Lecture notes: fitting a nanobody to a prolyl 4-hydroxylase alpha subunit domain-containing protein

The target is a prolyl 4-hydroxylase alpha subunit domain-containing protein from the Burkholderia cepacia complex, and the sequence used here may be only one domain of it.

Target sequence: MYSPQYIRHEQPFPWADFSGSLQPEAIARLRESFGELALRKVGRASGPEKAYSFLVCSLVRDSARIHEALPEAWDELVAHFTATAYAKLMLELFGVAGTDALLDVEVFKYTESDWIGPHTDRPERLVTHLFYLNEAWESGFGGLLHLLAAPRTDAVVHTIMPLAPASVAFARSEISWHFVSPVAAGRERLSVRIDLKRRM

The binder is a nanobody, a single-domain antibody that meets its target mainly through three loops, CDR1, CDR2 and CDR3.

Starting binder sequence: EVQLVESGGGLVQAGGSLGLSCSASGLLLRYYDMGWYRQAPGKQREFVARIKFYGKTEYADTVKGRFTISRDNAKNTVYLQMNSLKPEDTAVYYCSSKFGGGEAYWGQGTLVTVSS

Predicted complex (target, then binder):
Amino acid sequence: MYSPQYIRHEQPFPWADFSGSLQPEAIARLRESFGELALRKVGRASGPEKAYSFLVCSLVRDSARIHEALPEAWDELVAHFTATAYAKLMLELFGVAGTDALLDVEVFKYTESDWIGPHTDRPERLVTHLFYLNEAWESGFGGLLHLLAAPRTDAVVHTIMPLAPASVAFARSEISWHFVSPVAAGRERLSVRIDLKRRM
Amino acid sequence: EVQLVESGGGLVQAGGSLGLSCSASGLLLRYYDMGWYRQAPGKQREFVARIKFYGKTEYADTVKGRFTISRDNAKNTVYLQMNSLKPEDTAVYYCSSKFGGGEAYWGQGTLVTVSS
């Protein structure tokens, strides 16, 4: 990973958007080989924490690779983000430098009616970094990341299009409310999530 | 709290028209698929019309060409215009809303009676 330029924001909670996190060629190769990943459908229609539905594949769990072999582009992505320099930079950016942290890498696909409702993530999360692989997207397709001032879908403060080469990161807190709106038929929303979490 | 409130039901003669409204609170319609269902006495609840958050509409075969669903996101309201009404259309009409693959929210219903 580069040390890309970023813009830090304080509302509705601390977050940053990045330029140049991944080169366009790398994004294209990830997108072209996306179908080689084995994703599984997961979800809950309701529940006390959050409701959601999407396809997911875990590549790294607790800083350890899950699969012995990945497509070349995905293997390179994992190697890049598991390097010490990335974790150190992200922890410093959000004021948690020196924390002993574990890293997870997960890949997501949202298709028709997939979504995740308002949530703040699990308490052990420190920093979440989201990368988007979609070459074209319009707001009418849904699948927009909404940052919220309160745990309600009408409390939107910022909306982020899931367009490559964008990436966004935020520190988890009791107020870091966010959701991804439902996706329209005929669309596939592709993203990568990198979590830095405290060792439990 | 999400609430859906139907209005516009009543008694109408066969061949007539009636417009139903469903006002939503606690949600923004722009994110929701909205629908109308109906239940006649002794019958199961059946699908009437749906409008997806992105504008696509779907209708039960029994109402195509006679009923029109629409939405006004600014007023947070969905509508069902019913034309050429038949006695078979007599039912309690329910508004529904759904956020992605989540569970549906339902209104309390409004009675439509079509007299011959």

Residues are numbered straight along each chain, not by an antibody scheme. No laboratory measurement stands behind these notes: the structures and the effects on binding are all computational predictions.

The modelled site on the target is mixed. Phe179, Pro182, Val183 and Ala184 offer nonpolar surface, with Trp115 and His146 adding rings. Around them lie polar and acidic residues, including Ser46, Glu112, Ser113 and Asp154. In the starting design, binder Leu28 and Tyr31 come from CDR1, Phe53 and Tyr54 from CDR2, and Phe99, Gly101 and Glu103 from CDR3. Each round below makes two substitutions in the best design so far, so the effect of a pair cannot simply be divided between its members.

Round 1 changes two neighbours in CDR3: glycine 100 to asparagine and glycine 101 to leucine. The pair comes out far behind in the prediction, and the starting design remains the best so far. Before the change, Gly100 lightly touches the target's Ser113, Trp115 and Pro182, while the backbone of Gly101 hydrogen-bonds to the backbone of Ser113. Afterwards the model finds no dependable placement for the binder. Two added side chains may be too bulky for this close approach.

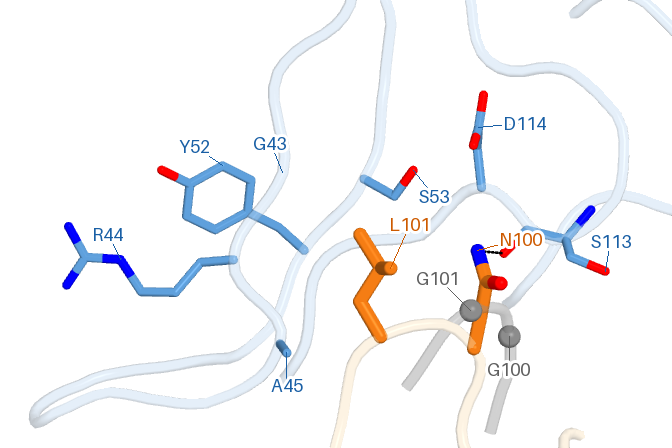
Close-up of glycine 100 to asparagine and glycine 101 to leucine, with the old side chains gray, the new ones orange, and target residues including Ser53, Ser113 and Asp114 blue. Only one of the repeated predictions is pictured each time, with dashes for its possible hydrogen bonds; some don't hold up in repeat predictions, and the text doesn't count them.

Round 2 pairs a CDR2 substitution, phenylalanine 53 to tyrosine, with one in CDR3, phenylalanine 99 to valine. Predicted binding is much weaker, so neither is kept. Phe53 lies against the target's Phe141, Gly142, Pro182, Val183 and Ala184; Phe99 meets Trp115, Thr153, Phe179 and Pro182. The changed binder has no reliable modelled pose. Valine is smaller than phenylalanine and has no ring, which may cost contact at 99, but the tyrosine could also contribute.

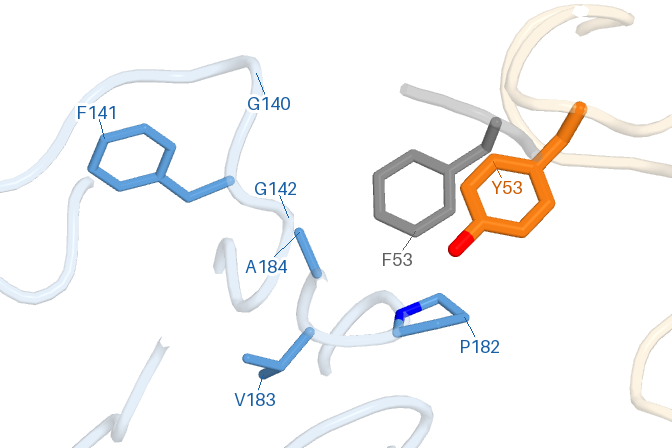
Close-up of phenylalanine 53 to tyrosine, with target residues Gly140, Phe141, Gly142, Pro182, Val183 and Ala184.

Round 3 combines tyrosine 31 to phenylalanine in CDR1 with glutamate 103 to arginine in CDR3. By the score the result is far inferior, and the starting design stays in place. Tyr31 rests against the target's His146, Phe179 and Ser181. Glu103 touches Ala45 and Ser46 and hydrogen-bonds to Ser46. None of these contacts can be placed with confidence afterwards. Arginine reverses the charge at 103, perhaps the more disruptive change, though this pair cannot prove it.

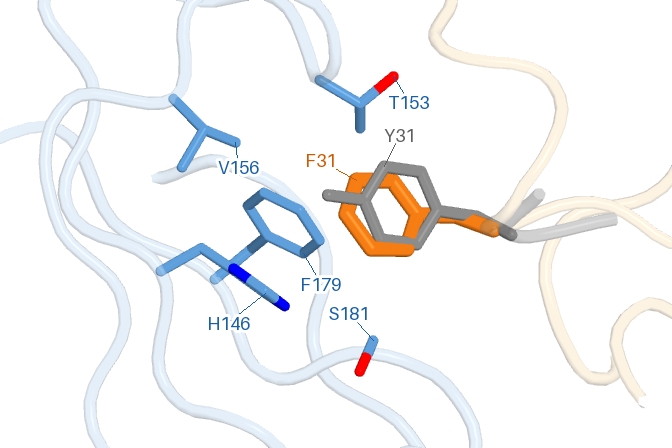
Close-up of tyrosine 31 to phenylalanine, with target residues His146, Thr153, Val156, Phe179 and Ser181.

Round 4 substitutes tyrosine 32 to threonine in CDR1 and glycine 100 to glutamate in CDR3. The modelled interaction gets much weaker, and both changes are dropped. Tyr32 has only a slight contact with the target's Thr153, and Gly100 only slight ones with Ser113, Trp115 and Pro182. With the pair in place, the predicted complex loses its definition. Glutamate brings both bulk and charge to a spot that held no side chain, a plausible source of trouble.

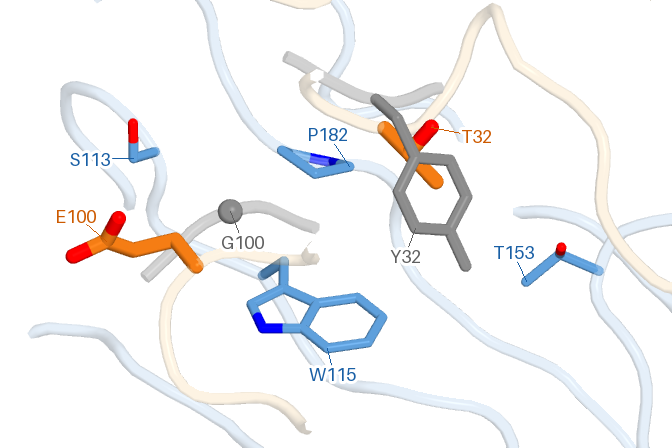
Close-up of tyrosine 32 to threonine and glycine 100 to glutamate, with target residues Ser113, Trp115, Thr153 and Pro182.

Round 5 stays in CDR3, with glycine 102 to phenylalanine and glutamate 103 to asparagine. This is computed to be strongly unfavorable, and the best design so far is unchanged. Gly102 lightly touches the target's Ala45 and Trp115, next to Glu103 with its contacts to Ala45 and Ser46. The new pair gives no trustworthy arrangement at the interface. A large ring at 102 may crowd the loop, while asparagine removes the charge at 103.

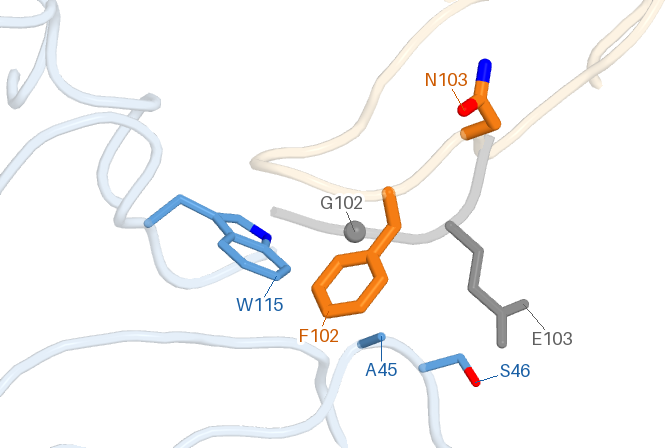
Close-up of glycine 102 to phenylalanine and glutamate 103 to asparagine, laid onto the earlier design's pose, with target residues Ala45, Ser46 and Trp115.

Round 6 brings together tyrosine 32 to threonine in CDR1 and glycine 102 to asparagine in CDR3. The variant falls far behind in the prediction and is not carried forward. The original residues make only light contacts, Tyr32 with the target's Thr153 and Gly102 with Ala45 and Trp115. Once both are replaced, the model cannot settle on a binding position. Threonine lacks tyrosine's ring, which may matter, but such modest starting contacts do not fully explain so large a loss.

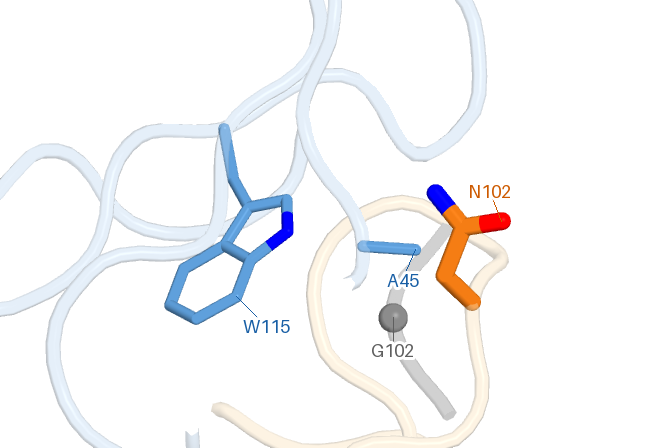
Close-up of glycine 102 to asparagine, with target residues Ala45 and Trp115.

Round 7 makes the substitutions leucine 28 to proline in CDR1 and glycine 100 to aspartate in CDR3. Predicted binding is far weaker, leaving the starting design ahead. Leu28 lies against the target's Asp154, and Gly100 brushes Ser113, Trp115 and Pro182. Neither set of contacts survives in a dependable model. The added negative charge at 100 may be unwelcome near a surface that includes Glu112 and Asp114.

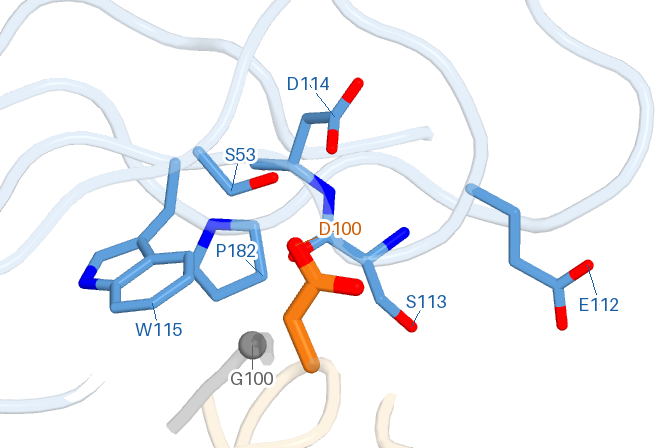
Close-up of glycine 100 to aspartate, laid onto the earlier design's pose, with target residues Ser53, Glu112, Ser113, Asp114, Trp115 and Pro182.

Round 8 tries tyrosine 54 to glutamate in CDR2 with glycine 102 to lysine in CDR3. The score places it far below the best design so far, which is retained. Tyr54 sits against the target's Ala184, and Gly102 has slight contact with Ala45 and Trp115. After substitution the interface is no longer clearly predicted. Replacing an aromatic ring with a charged side chain is a poor match for the nonpolar Ala184, a likely part of the problem.

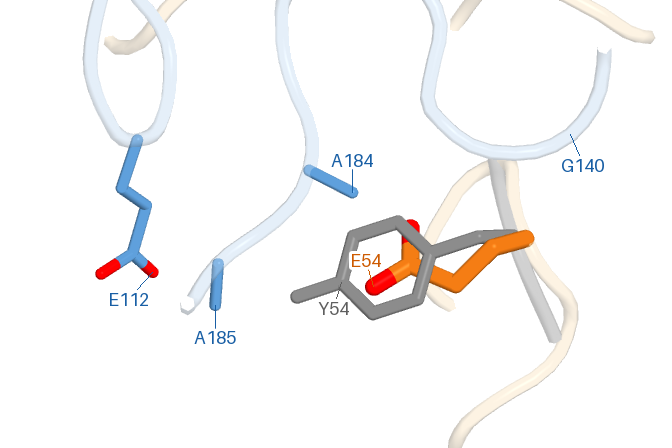
Close-up of tyrosine 54 to glutamate, laid onto the earlier design's pose, with target residues Glu112, Gly140, Ala184 and Ala185.

Round 9 alters two aromatic positions: tyrosine 31 to tryptophan in CDR1 and tyrosine 54 to leucine in CDR2. It comes out far behind, and both tyrosines stay. Tyr31 contacts the target's His146, Phe179 and Ser181, while Tyr54 contacts Ala184. The model offers no secure pose for the replacement pair. Tryptophan is larger than tyrosine and may not fit the space at 31; leucine gives up the ring at 54.

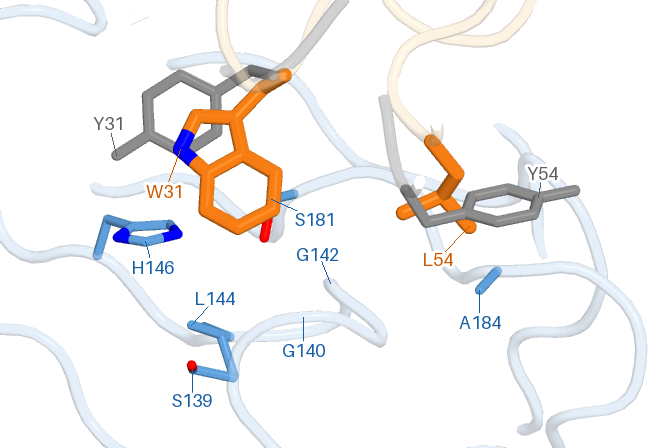
Close-up of tyrosine 31 to tryptophan and tyrosine 54 to leucine, with target residues including Gly140, His146, Ser181 and Ala184.

Round 10 keeps to CDR1, with leucine 29 to valine and tyrosine 31 to leucine. The modelled interaction is far weaker, so the starting design continues. Leu29 has no lasting contact with the target, whereas Tyr31 meets His146, Phe179 and Ser181. The new version cannot be positioned with confidence. Losing the ring at 31 may remove useful contact with the target's aromatic residues.

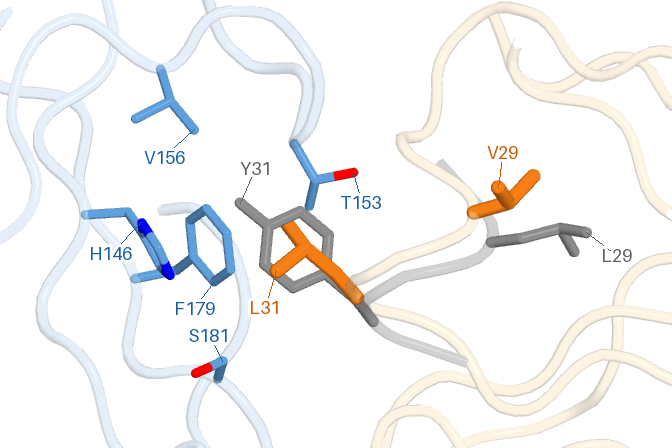
Close-up of leucine 29 to valine and tyrosine 31 to leucine, with target residues His146, Thr153, Val156, Phe179 and Ser181.

Round 11 introduces phenylalanine 99 to proline and glycine 100 to isoleucine, both in CDR3. The prediction is strongly unfavorable, and neither is adopted. Phe99 touches the target's Trp115, Thr153, Phe179 and Pro182, while Gly100 has weaker contact with Ser113, Trp115 and Pro182. The binding arrangement becomes uncertain after the change. Proline is rigid and isoleucine bulky, so the loop may no longer take up its former shape.

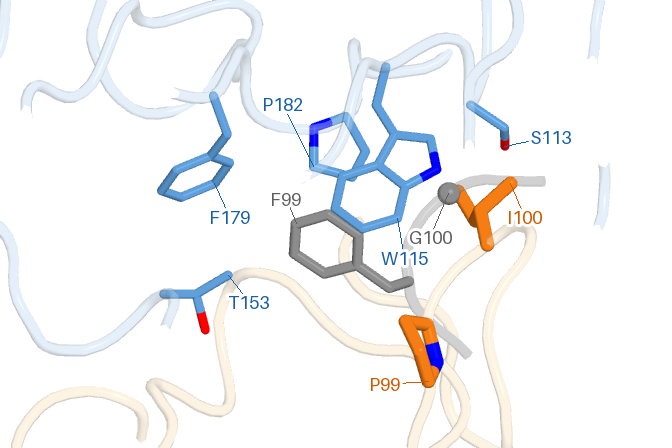
Close-up of phenylalanine 99 to proline and glycine 100 to isoleucine, with target residues Ser113, Trp115, Thr153, Phe179 and Pro182.

Round 12 joins tyrosine 31 to phenylalanine in CDR1 with phenylalanine 99 to leucine in CDR3. The pair is superior by the score and becomes the best design so far. Phe31 keeps the target's His146, Phe179 and Ser181 and adds Thr153 and Val156. Leu99 keeps Trp115 and Pro182 but gives up Thr153 and Phe179. Nearby, the backbone of binder Leu28 now hydrogen-bonds to Thr153, and Tyr32 both touches and hydrogen-bonds to that residue. The smaller leucine may leave room for CDR1 to settle closer.

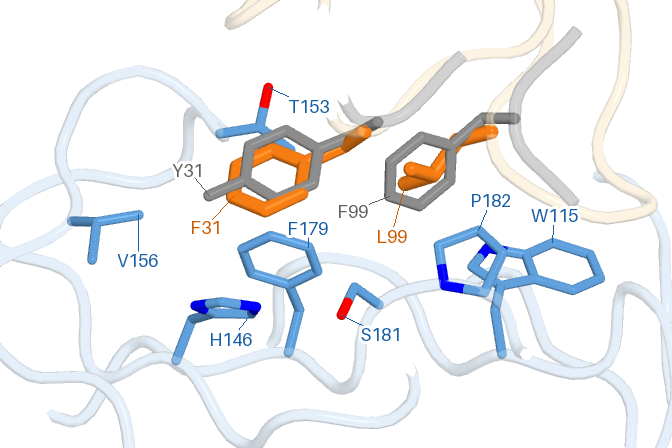
Close-up of tyrosine 31 to phenylalanine and phenylalanine 99 to leucine, with target residues Trp115, His146, Thr153, Val156, Phe179, Ser181 and Pro182.

Round 13, built on that design, changes CDR2: phenylalanine 53 to asparagine and tyrosine 54 to leucine. Predicted binding drops sharply, and the round 12 design is kept. Phe53 now meets the target's Gly142, Pro182, Val183 and Ala184, with Tyr54 also against Ala184. No firm pose emerges for the altered binder. Small, polar asparagine is a poor substitute for phenylalanine on this largely nonpolar patch, which may account for part of the loss.

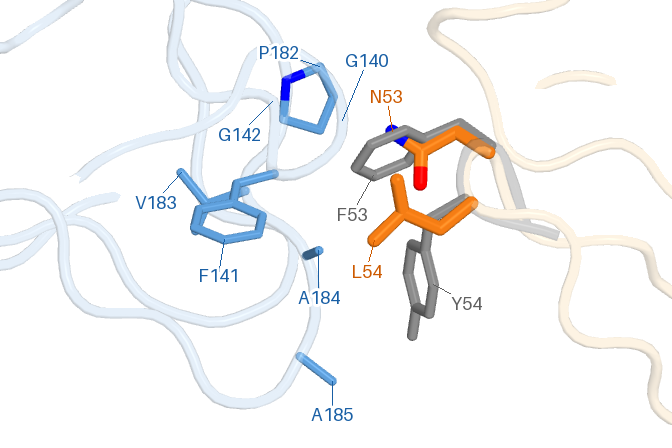
Close-up of phenylalanine 53 to asparagine and tyrosine 54 to leucine, laid onto the earlier design's pose, with target residues including Phe141, Pro182, Val183 and Ala184.

Round 14 replaces two CDR3 residues: leucine 99 to methionine and glutamate 103 to leucine. The result is inferior by the score, and the round 12 design remains in front. Met99 actually touches more of the target, regaining Thr153 and Phe179 beside Trp115 and Pro182. Leu103 preserves the backbone hydrogen bond to Ala45 and the contacts with Ala45 and Ser46, but loses the hydrogen bond to Ser46. That lost polar interaction may outweigh the extra contact at 99.

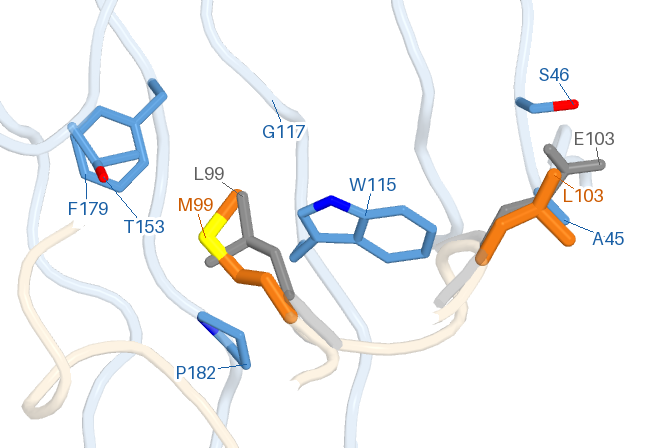
Close-up of leucine 99 to methionine and glutamate 103 to leucine, with target residues including Ala45, Ser46, Trp115 and Phe179.

Round 15 returns to CDR1 with leucine 28 to tryptophan and tyrosine 32 to arginine. It is computed to be far less favorable, and nothing is carried forward. Leu28 lies against the target's Asp154 and uses its backbone to hydrogen-bond to Thr153; Tyr32 also touches and hydrogen-bonds to Thr153. The model no longer supports a definite placement. Arginine could in principle attract nearby Asp154, but any such benefit does not rescue the pair. The bulk of tryptophan may disturb the loop.

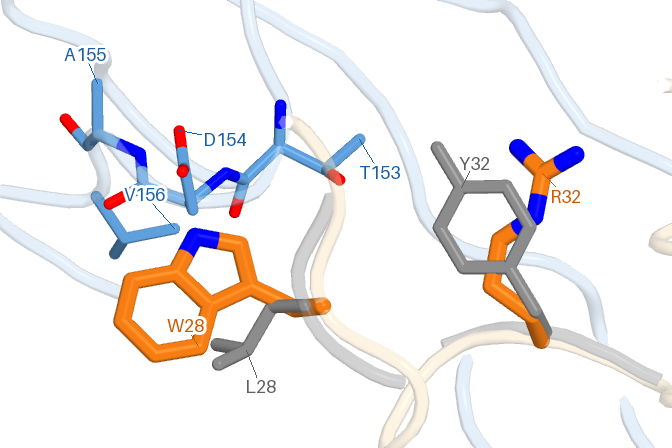
Close-up of leucine 28 to tryptophan and tyrosine 32 to arginine, laid onto the earlier design's pose, with target residues Thr153, Asp154, Ala155 and Val156.

Round 16 makes lysine 52 to arginine in CDR2 and glycine 101 to tyrosine in CDR3. The modelled interaction gets stronger, and both substitutions enter the best design so far. Residue 52 only grazes the target's Ser113 before and after. Tyr101 trades glycine's backbone hydrogen bond to Ser113 for contacts with Ser53, Glu112, Ser113 and Trp115, and its side chain hydrogen-bonds to the backbone of Glu112. Phe53 loses Gly142. Tyrosine's combination of ring and hydroxyl suits this mixed surface, a likely reason for the gain.

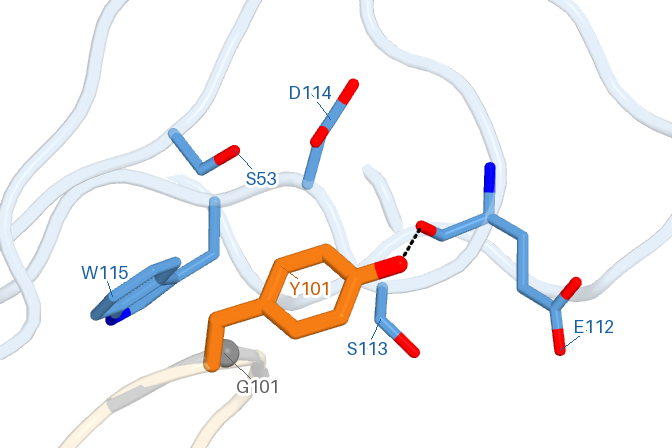
Close-up of glycine 101 to tyrosine, with target residues Ser53, Glu112, Ser113, Asp114 and Trp115.

Round 17 substitutes arginine 30 to lysine in CDR1 and lysine 98 to glutamine at the start of CDR3. The pair comes out ahead in the prediction and is kept. Yet neither position has a lasting contact with the target, before or after, and Tyr101 even loses its contact with Ser53. The contacts therefore do not explain the improvement.

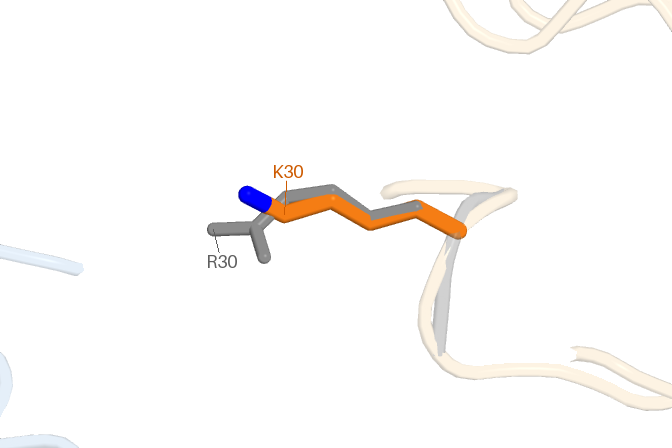
Close-up of arginine 30 to lysine, where no target residue is close enough to be drawn.

Round 18 tests phenylalanine 53 to valine in CDR2 and tyrosine 101 to leucine in CDR3. Predicted binding is weaker, and the round 17 design stands. Val53 loses the target's Pro182, Val183 and Ala184. Leu101 still touches Ser113 and Trp115, but loses Glu112 and the hydrogen bond to its backbone. Binder Arg52 also gives up a salt bridge with Glu112 and a hydrogen bond to Ser113. The smaller, nonpolar replacements probably cover less surface and satisfy fewer polar groups.

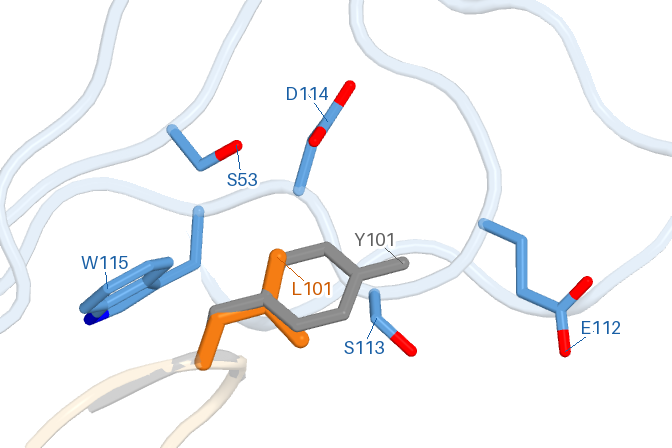
Close-up of tyrosine 101 to leucine, with target residues Ser53, Glu112, Ser113, Asp114 and Trp115.

The best design overall is therefore the one from round 17, predicted to be far better than the start. It carries Lys30, Phe31, Arg52, Gln98, Leu99 and Tyr101.

Final binder sequence: EVQLVESGGGLVQAGGSLGLSCSASGLLLKFYDMGWYRQAPGKQREFVARIRFYGKTEYADTVKGRFTISRDNAKNTVYLQMNSLKPEDTAVYYCSSQLGYGEAYWGQGTLVTVSS

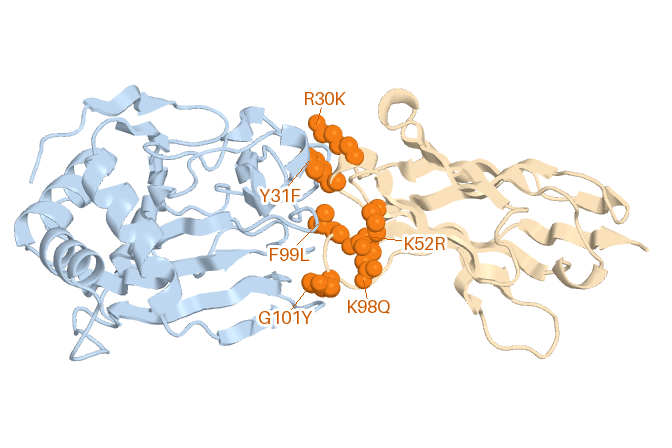
The whole final complex, with the target pale blue, the binder pale orange, and the side chains that differ from the start shown as orange spheres.

What does this target want from a binder? In CDR1, the predictions favor phenylalanine at 31, against His146, Val156 and Phe179; the versions with tryptophan or leucine there fare far worse. They also favor keeping Leu28 and Tyr32 beside Thr153 and Asp154. In CDR2, an aromatic pair, Phe53 and Tyr54, covers the nonpolar patch around Pro182, Val183 and Ala184, and every pair that alters either one loses. Arginine at 52 can meet the acidic Glu112.

In CDR3, leucine at 99 suits Trp115 and Pro182 in the best design, and more contact there is not automatically better, as methionine shows. Tyrosine at 101 offers both a ring and a hydrogen-bonding group to the surface around Glu112 and Ser113; leucine appears there only in losing pairs. Glutamate at 103 is worth retaining for Ser46. Glycines 100 and 102 are best left alone, since every pair that adds a side chain at either falls far behind.

The predictions thus advise against charge or small polar groups on the nonpolar CDR2 patch, and against added bulk at the two glycines. Because substitutions always came in pairs, these are leads about single positions, not proofs, and the gain from residues 30 and 98 remains unexplained.